Client: What is the target?

Consultant: It is a protein containing an aspartyl/asparaginyl/proline hydroxylase domain. The site spans an exposed strand edge, neighbouring strands and nearby loops.

Client: Here is the target's sequence: MTDKIKLISSGINVQPLYWALMNNPQLWNQHTMRTESPDSPHFGLDDIWIRYGKSDAAMHGEAHDSEWYEASDVLDLKPFLRDLMHAVGGDVMGGVLITRIPPGKTCKPHQDLRWHALEYQKYGLQIASAPGQAFCFEDVQFETKPGDLFWFENQSMHWVPNPTNYERITMIACIK

And the starting 63-residue minibinder: IRIVRFTSEEMLENIAKQALFALKTDIDAAIFFYKFFVKVAEEKGLDTLEEIKRLEKELKKKL

Backbone model:
Amino acid sequence: MTDKIKLISSGINVQPLYWALMNNPQLWNQHTMRTESPDSPHFGLDDIWIRYGKSDAAMHGEAHDSEWYEASDVLDLKPFLRDLMHAVGGDVMGGVLITRIPPGKTCKPHQDLRWHALEYQKYGLQIASAPGQAFCFEDVQFETKPGDLFWFENQSMHWVPNPTNYERITMIACIK
Amino acid sequence: IRIVRFTSEEMLENIAKQALFALKTDIDAAIFFYKFFVKVAEEKGLDTLEEIKRLEKELKKKL
């Protein structure tokens, strides 16, 4: 166990969620604020908003309550997210996103330093990945596989390159 | 989970490798990695002149 990463669970059956994503391609990029700016670490990536602030407040980086988006019902994520809250001993769910890093793309180096990142812990569920994909910090990197649930220290500098010919899909959940 | 740890010099080598790979597939990422390499090298007080010159040369070819 490192101070940057903690494996919470492994072997979660993510195949139904992966099939649900494949069957609902219209869910990707319904909101592009995180991915549209060349200055964003997420530029060129895809995402789905599950819980997030209202689009206007999120664009300005303001403090806000997260709300549920259509994709949470389409993908039937609320039962899983309730179980996740229980498993980590959480009280409040914040933002929840599904992110996709296409082959050859990178989530660029950044630190999560805004108000939300200071209050919430960040967890990742690996939905799709392949050997050679890594989640990187300055002094350590780790490879996750589908079905891994992990905590990561998002206030530290991190980046996620995808040098493989396969997509990387991760659900990120903020819980306090 | 497979975990790999780096010394400070290995960290800079890794960042440089990722920058060079990104030049092939993701020029925006390559630019981010270059700026990040320079920042980290300064913070760690490491001699990186050759690596910086190499990265700048490769970036100019793509821009």
């Amino acid at each position: 166990m490192t101070d940057k990463i903690k494996l919470i669970s492994s072997g979660i059956n993510v195949q139904p969620l992966y099939w649900a994503l494949m069957n609902n391609p219209q869910l990707w990029n319904q909101h592009t604020m995180r991915t549209e700016s060349p200055d964003s670490p997420h530029f060129g990536l895809d995402d789905i908003w599950i819980r997030y602030g209202k689009s206007d407040a999120a664009m300005h980086g303001e403090a806000h309550d997260s709300e549920w988006y259509e994709a949470s019902d389409v993908l039937d994520l609320k039962p899983f997210l309730r179980d996740l809250m229980h498993a980590v001993g959480g009280d409040v769910m914040g933002g929840v996103l599904i992110t996709r890093i296409p082959p050859g793309k990178t989530c660029k180096p950044h630190q999560d330093l805004r108000w939300h990142a200071l209050e919430y812990q960040k967890y990742g569920l690996q939905i799709a990945s392949a050997p050679g994909q890594a989640f990187c910090f300055e002094d350590v990197q780790f490879e996750t596989k589908p079905g891994d649930l992990f905590w990561f220290e998002n206030q530290s500098m991190h980046w996620v390159p995808n040098p493989t010919n396969y997509e990387r899909i991760t659900m990120i959940a903020c819980i306090k | 989970i497979r975990i790999v740890r780096f010394t400070s010099e290995e960290m800079l080598e890794n960042i440089a490798k990722q920058a060079l790979f990104a030049l092939k597939t993701d020029i925006d990422a390559a630019i981010f990695f270059y700026k990040f390499f320079v920042k980290v090298a300064e913070e760690k007080g490491l001699d990186t002149l050759e690596e910086i010159k190499r990265l700048e040369k490769e970036l100019k070819k793509k821009l």

Consultant: The binder pairs a short strand with the target's edge and rests two helices alongside. All structures and binding changes here are computed, not measured. Each mutant is compared with the reference, the best design so far. Mutations are always in the binder, and the residues they contact are the target's.

Client: Take tyrosine in place of Arg2 and Phe33, glutamine in place of Thr25, and isoleucine in place of Phe36. Arg2 pairs with Glu143, Thr25 hydrogen-bonds to Gly104, and both phenylalanines touch Pro109 and Trp159. Is this predicted to bind better?

Consultant: No, predicted far worse. The mutant has no reliable placement on the target, so no single mutation can be blamed.

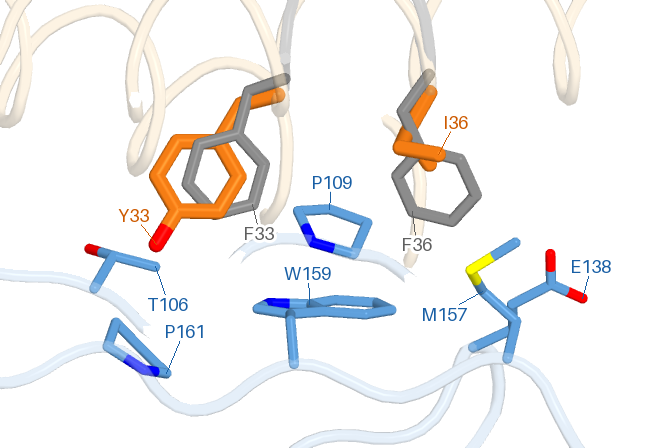
Isoleucine 36 and tyrosine 33 overlaid on the reference pose near Pro109 and Trp159, with old side chains gray, new ones orange and target residues blue. Each close-up shows one of several predicted models, with close polar atoms joined by dashes; only those that persist from model to model count as bonds in the text.

Client: What's the likely effect of phenylalanine in place of Met11, which lies against Glu138?

Consultant: Likely a large loss in binding. The ring keeps Glu138 and adds Trp159, so the contacts don't explain it. Perhaps this spot needs methionine's flexibility.

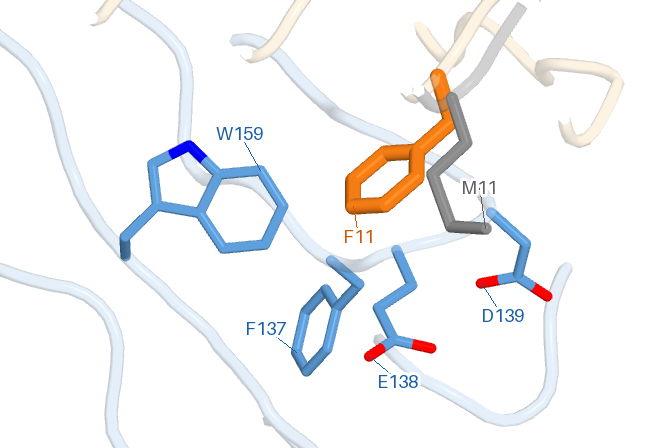
Phenylalanine in place of Met11, near Glu138 and Trp159.

Client: Consider leucine in place of Arg5 and Phe32, arginine in place of Asn14, and glycine in place of Asp26. Arg5 touches Val140, Phe32 covers Lys108 and Pro109, Asn14 hydrogen-bonds to Gln141, and Asp26 to Thr106. Is binding preserved, improved or reduced?

Consultant: Sharply reduced, the model predicts, and the pose is uncertain. Giving up those hydrogen-bonding side chains may contribute.

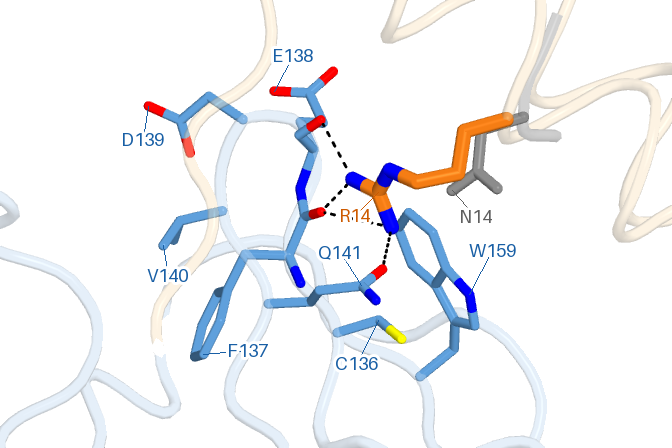
Arginine in place of Asn14, near Gln141 and Trp159.

Client: Suppose someone swaps in asparagine in place of Ile15, which rests on Trp159. Would that be an upgrade?

Consultant: No, a large predicted downgrade, with no dependable pose. A polar amide is probably a poor substitute for hydrocarbon against the tryptophan ring.

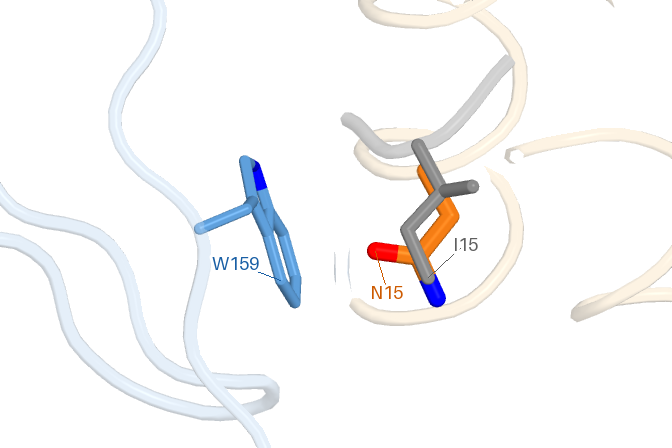
Asparagine in place of Ile15, beside Trp159.

Client: Now tyrosine in place of both Phe32 and Phe36. The first covers Lys108 and Pro109; the second meets Pro109, Glu138, Met157 and Trp159. Is this predicted to be the better binder?

Consultant: No, predicted comparable, so the reference stays. Tyr32 hydrogen-bonds to the backbone of target Asp39, and Tyr36 to Glu138. Those bonds may only repay the cost of taking the hydroxyls out of water.

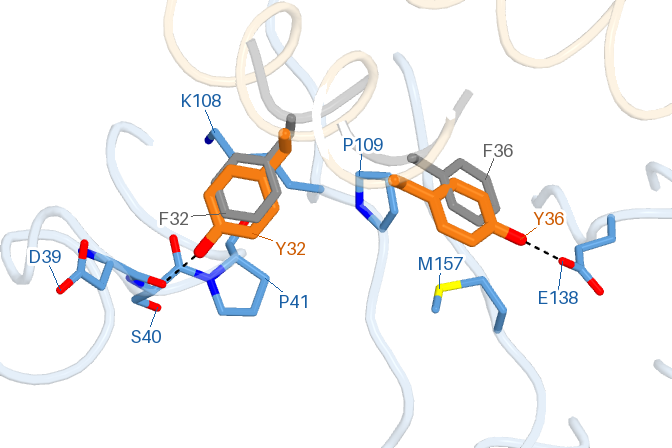
Tyrosines 32 and 36, near target Asp39, Pro109 and Glu138.

Client: What's the likely effect of glutamine in place of Val4, histidine in place of Arg5, methionine in place of Phe33, and isoleucine in place of Phe36? Val4 pairs with Gln141, Arg5 touches Val140, and both rings reach Trp159.

Consultant: Likely a large loss. Gln4 adds a hydrogen bond to Gln141, but neither Met33 nor Ile36 reaches Trp159, and the binder's Phe6 loses side-chain contact with Asp139 and Val140. Thinner nonpolar packing is a plausible cause.

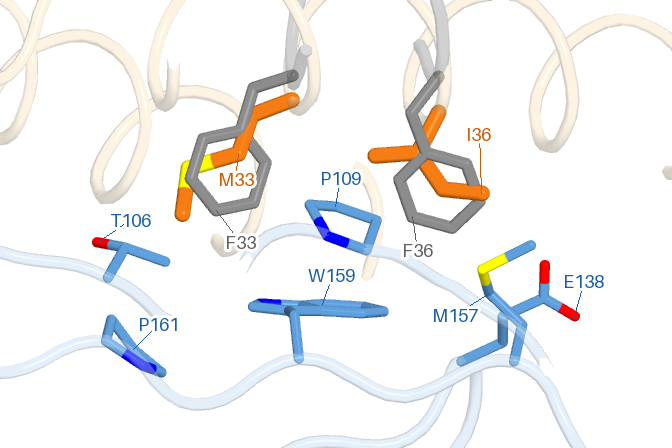
Isoleucine 36 and methionine 33, near Pro109, Met157 and Trp159.

Client: Try histidine in place of Arg2 and Phe6, phenylalanine in place of Asp28, and asparagine in place of Phe32. They touch, respectively, Glu143, Asp139 through Gln141, target Phe43, and Lys108 with Pro109. Is binding preserved, improved or reduced?

Consultant: Greatly reduced, in the prediction. Backbone pairing survives and Phe28 gains target Pro38, but His6 loses Val140 and Asn32 loses Pro109. Polar side chains probably cover those nonpolar surfaces poorly.

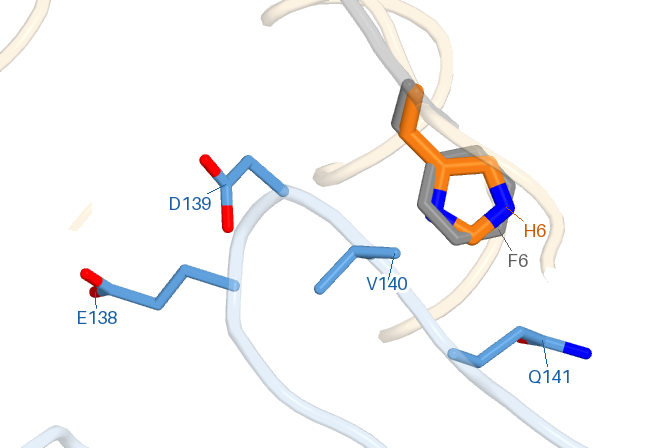
Histidine in place of Phe6, beside Asp139, Val140 and Gln141.

Client: Suppose we have glutamine in place of Ile1, tyrosine in place of Arg2, and isoleucine in place of Asp26 and Val40. Ile1 nestles against target Leu7 and Phe142, Arg2 pairs with Glu143, Asp26 bonds to Thr106, and Val40 grazes Glu138. An upgrade?

Consultant: No, a steep predicted downgrade, without a trustworthy pose. Positions 1 and 26 both reverse polarity, which may mismatch their partners.

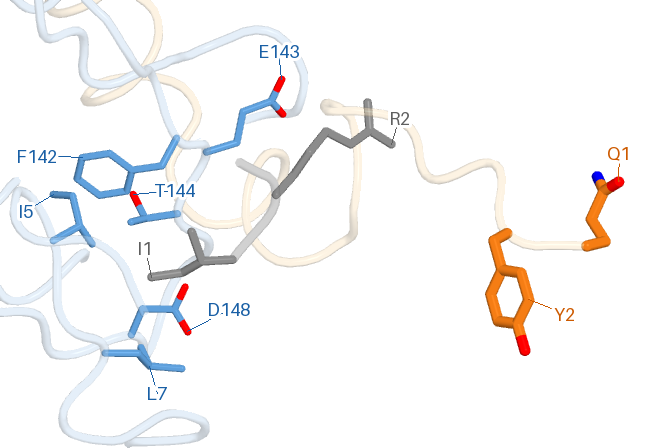
Glutamine 1 and tyrosine 2 overlaid on the reference pose near target Leu7, Phe142 and Glu143.

Client: Is leucine in place of Phe36, which meets Pro109, Glu138, Met157 and Trp159, predicted to give the better binder?

Consultant: Yes, predicted better, and it becomes the reference. Leucine keeps the nonpolar partners and lets go of Glu138, while the binder's Val4 gains side-chain contact with Gln141. It may fill the hollow without crowding the charged rim.

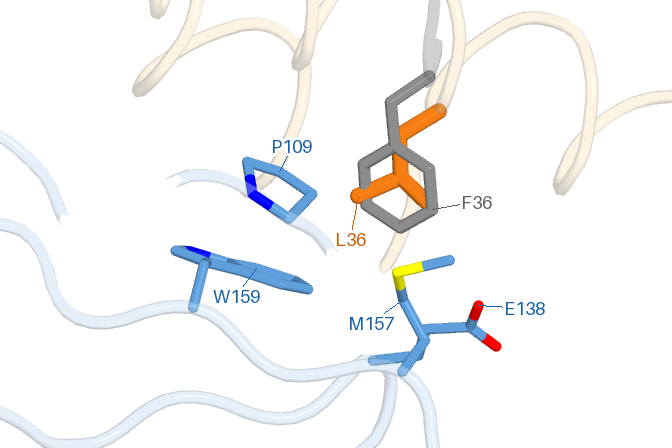
Leucine in place of Phe36, among Pro109, Glu138, Met157 and Trp159.

Client: What's the likely effect of lysine in place of Arg2, leucine in place of Asn14, alanine in place of Phe21, and asparagine in place of Leu36? Arg2 pairs with Glu143, Asn14 now only brushes Gln141 and Trp159, Phe21 touches Pro163, and Leu36 fills that hollow.

Consultant: Likely a large loss. Ala21 has no lasting contact, and Asn36 hydrogen-bonds to Pro109's backbone but leaves Trp159. The new bond probably cannot offset the lost nonpolar packing.

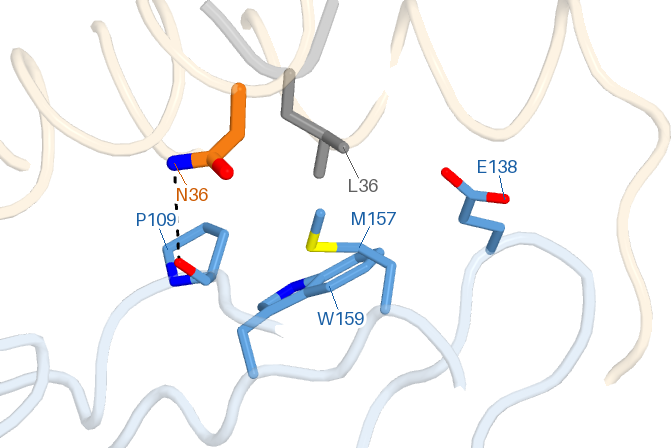
Asparagine in place of Leu36, near Pro109, Met157 and Trp159.

Client: Next, tyrosine in place of Arg2, Phe6 and Thr25, with histidine in place of Arg5. Arg2 and Phe6 line the target's edge, Thr25 bonds to Gly104, and Arg5 here forms a salt bridge with target Asp3. Is binding preserved, improved or reduced?

Consultant: Predicted to be heavily reduced. Tyr6 gains a hydrogen bond to Gln141, but the Gly104 bond and Asp3 bridge disappear. Either loss might matter.

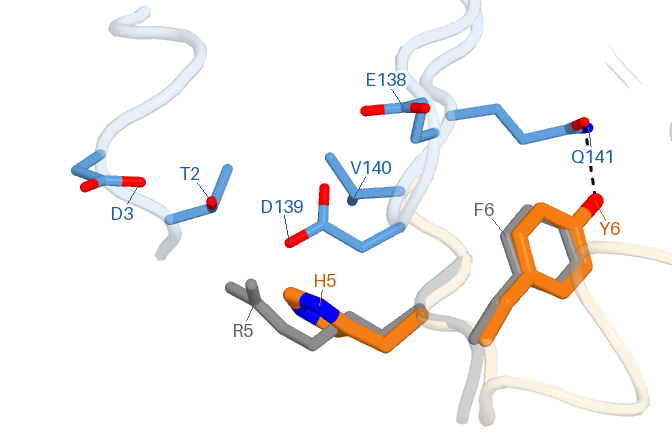
Tyrosine 6 and histidine 5, near target Asp3, Val140 and Gln141.

Client: Suppose someone swaps in leucine in place of Ile3 and Phe33, threonine in place of Asp28, and tryptophan in place of Phe32. Ile3 touches Phe142, Phe33 meets Thr106, Pro109 and Trp159, Asp28 touches target Phe43, and Phe32 covers Lys108 and Pro109. An upgrade?

Consultant: Yes, a predicted upgrade, and all four carry into the new reference. Trp32 extends to target Asp39, Ser40 and Pro41, Thr28 adds Lys108, and Leu33 keeps Pro109 and Trp159. Broader loop coverage may help, though tyrosine reaches that loop too without a net gain, and no mutation is isolated here.

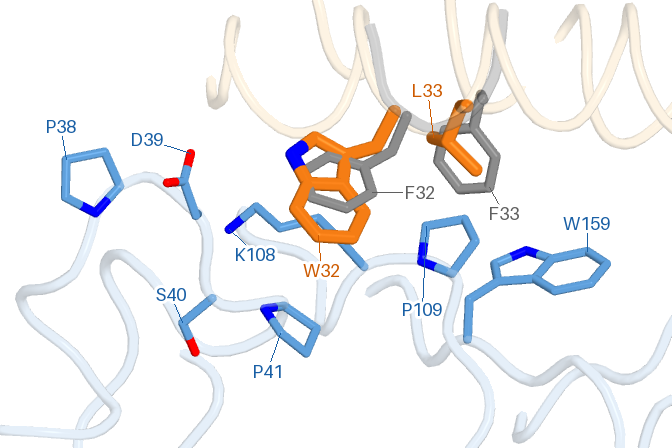
Tryptophan 32 and leucine 33, near target Asp39, Pro41, Pro109 and Trp159.

Client: Is valine in place of Leu12, which has no regular target contact, predicted to bind better?

Consultant: No, predicted comparable, and leucine stays. Valine also sits clear of the target, which probably explains the indifference.

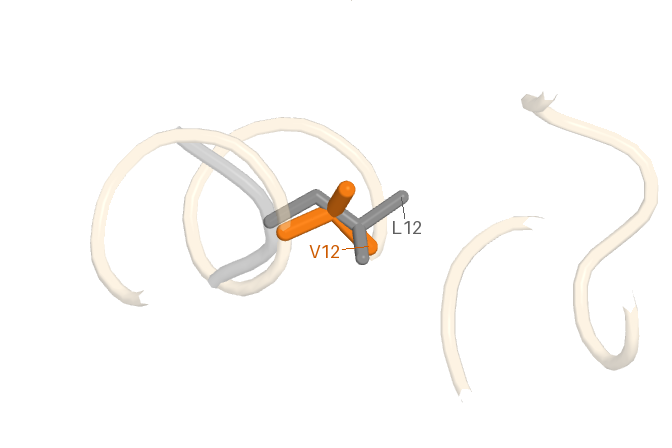
Valine in place of Leu12, with no target residue close enough to draw.

Client: What's the likely effect of glycine in place of Ile15 and glutamate in place of Asp26? Ile15 rests on Trp159; Asp26 bonds to Thr106 and now forms a salt bridge with Lys108.

Consultant: Likely a large loss, with no settled pose. Glycine removes the packing side chain and can loosen a helix, which fits the asparagine result there. Glutamate's longer reach could also contribute.

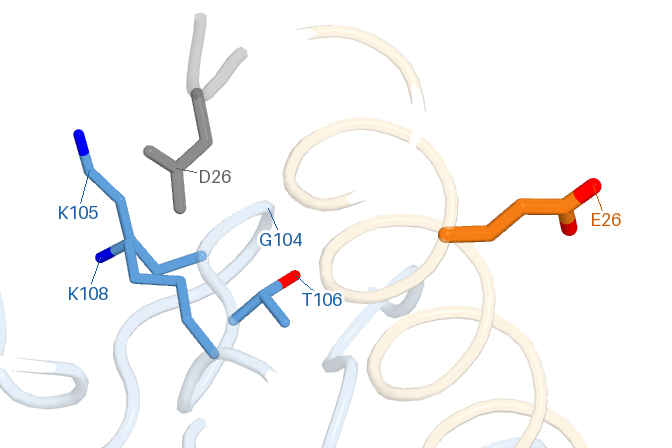
Glutamate in place of Asp26, overlaid on the reference pose near Thr106 and Lys108.

Client: Consider tyrosine in place of Leu3, glutamine in place of Arg5, alanine in place of Thr25, and phenylalanine in place of Leu33. These touch Phe142, target Met1 and Val140, Gly104, and Pro109 with Trp159, respectively. Is binding preserved, improved or reduced?

Consultant: Predicted to be reduced. Gln5 gains hydrogen bonds to Asp139 and Phe33 regains Thr106, but Ala25 cannot bond to Gly104, and the binder's Met11 leaves Trp159. Those losses may outweigh the additions.

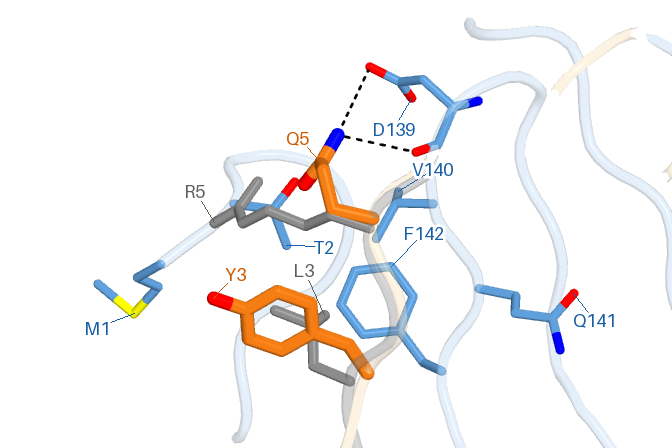
Tyrosine 3 and glutamine 5, near Asp139, Val140 and Phe142.

Client: Suppose isoleucine goes in place of Leu36, against Pro109, Met157 and Trp159. An upgrade?

Consultant: No, a predicted downgrade. Its partners are unchanged, but the binder's Leu3 loses Phe142 and Phe6 loses its backbone bond to Asp139. Branching nearer the backbone may shift how the whole binder sits.

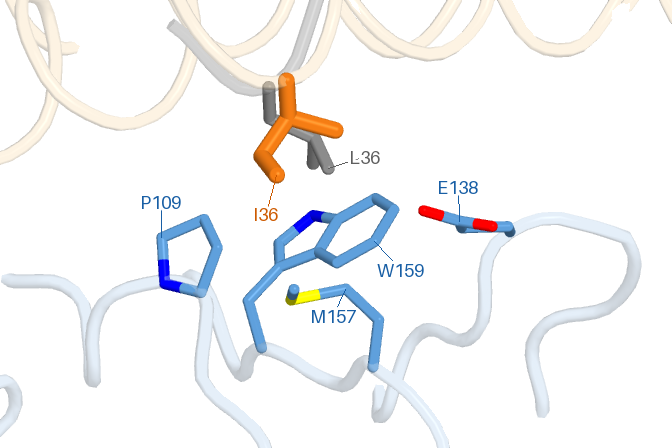
Isoleucine in place of Leu36, among Pro109, Met157 and Trp159.

Client: Is arginine in place of Leu33, which lies against Pro109 and Trp159, predicted to give the better binder?

Consultant: No, predicted far worse, with no credible placement. Burying a long, charged side chain against those rings is probably costly.

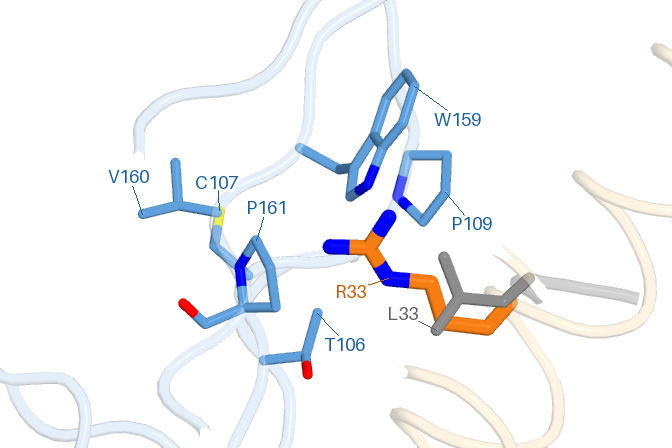
Arginine in place of Leu33, overlaid on the reference pose near Pro109 and Trp159.

Client: What's the likely effect of asparagine in place of Arg5 and arginine in place of Glu43? Arg5 touches Val140 and bonds to target Met1; the binder's Glu43 sits near the like-charged Glu138.

Consultant: Likely a gain, and both join the reference. Asn5 only skims the target, while Arg43 forms a salt bridge with Glu138, replacing one from the binder's Lys39. Turning repulsion into attraction is the plausible reason, though the mutations aren't separated.

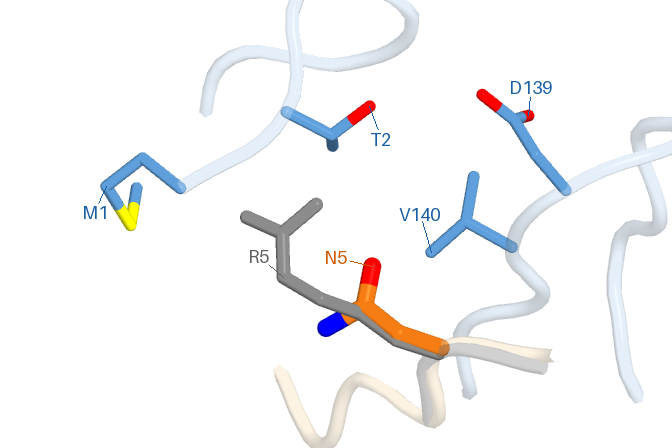
Asparagine in place of Arg5, near Asp139 and Val140.

Client: Take histidine in place of Phe6, which covers Asp139 through Gln141, and lysine in place of Ala29, which fits against Thr106 and Lys108. Is binding preserved, improved or reduced?

Consultant: Severely reduced, by prediction, and the pose is unresolved. Lysine could crowd and repel Lys108, and histidine may again cover Val140 poorly.

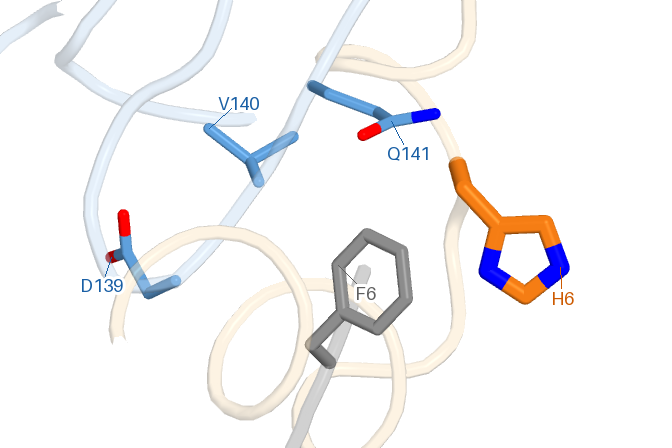
Histidine in place of Phe6, overlaid on the reference pose beside Asp139, Val140 and Gln141.

Client: Which design is best overall?

Consultant: The one carrying Leu3, Asn5, Thr28, Trp32, Leu33, Leu36 and Arg43, predicted to bind far better than the start, with a confidently modelled interface: IRLVNFTSEEMLENIAKQALFALKTDITAAIWLYKLFVKVAERKGLDTLEEIKRLEKELKKKL

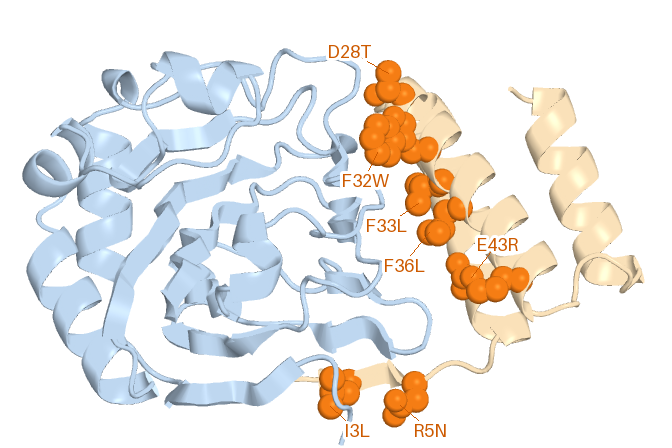
The final complex, with the target pale blue, the binder pale orange and side chains that differ from the start as orange spheres.

Client: So what does this target want?

Consultant: The predictions favor a binder strand whose backbone at positions 2, 4 and 6 pairs with Glu143, Gln141 and Asp139, with nonpolar Ile1, Leu3 and Phe6 alongside. Around the target's Trp159 and Pro109, they favor flexible Met11, aliphatic Ile15 and leucines at 33 and 36; single mutations support these preferences most directly.

Combined mutants suggest, less firmly, a broad aromatic at 32, a small residue at 29, Thr25 and Asp26 for hydrogen bonds to the target's backbone, and positive charge at 43 facing Glu138. The predictions argue against polar or charged residues at 15, 33 and 36, phenylalanine at 11, isoleucine at 36, and trading nonpolar packing for extra hydrogen bonds.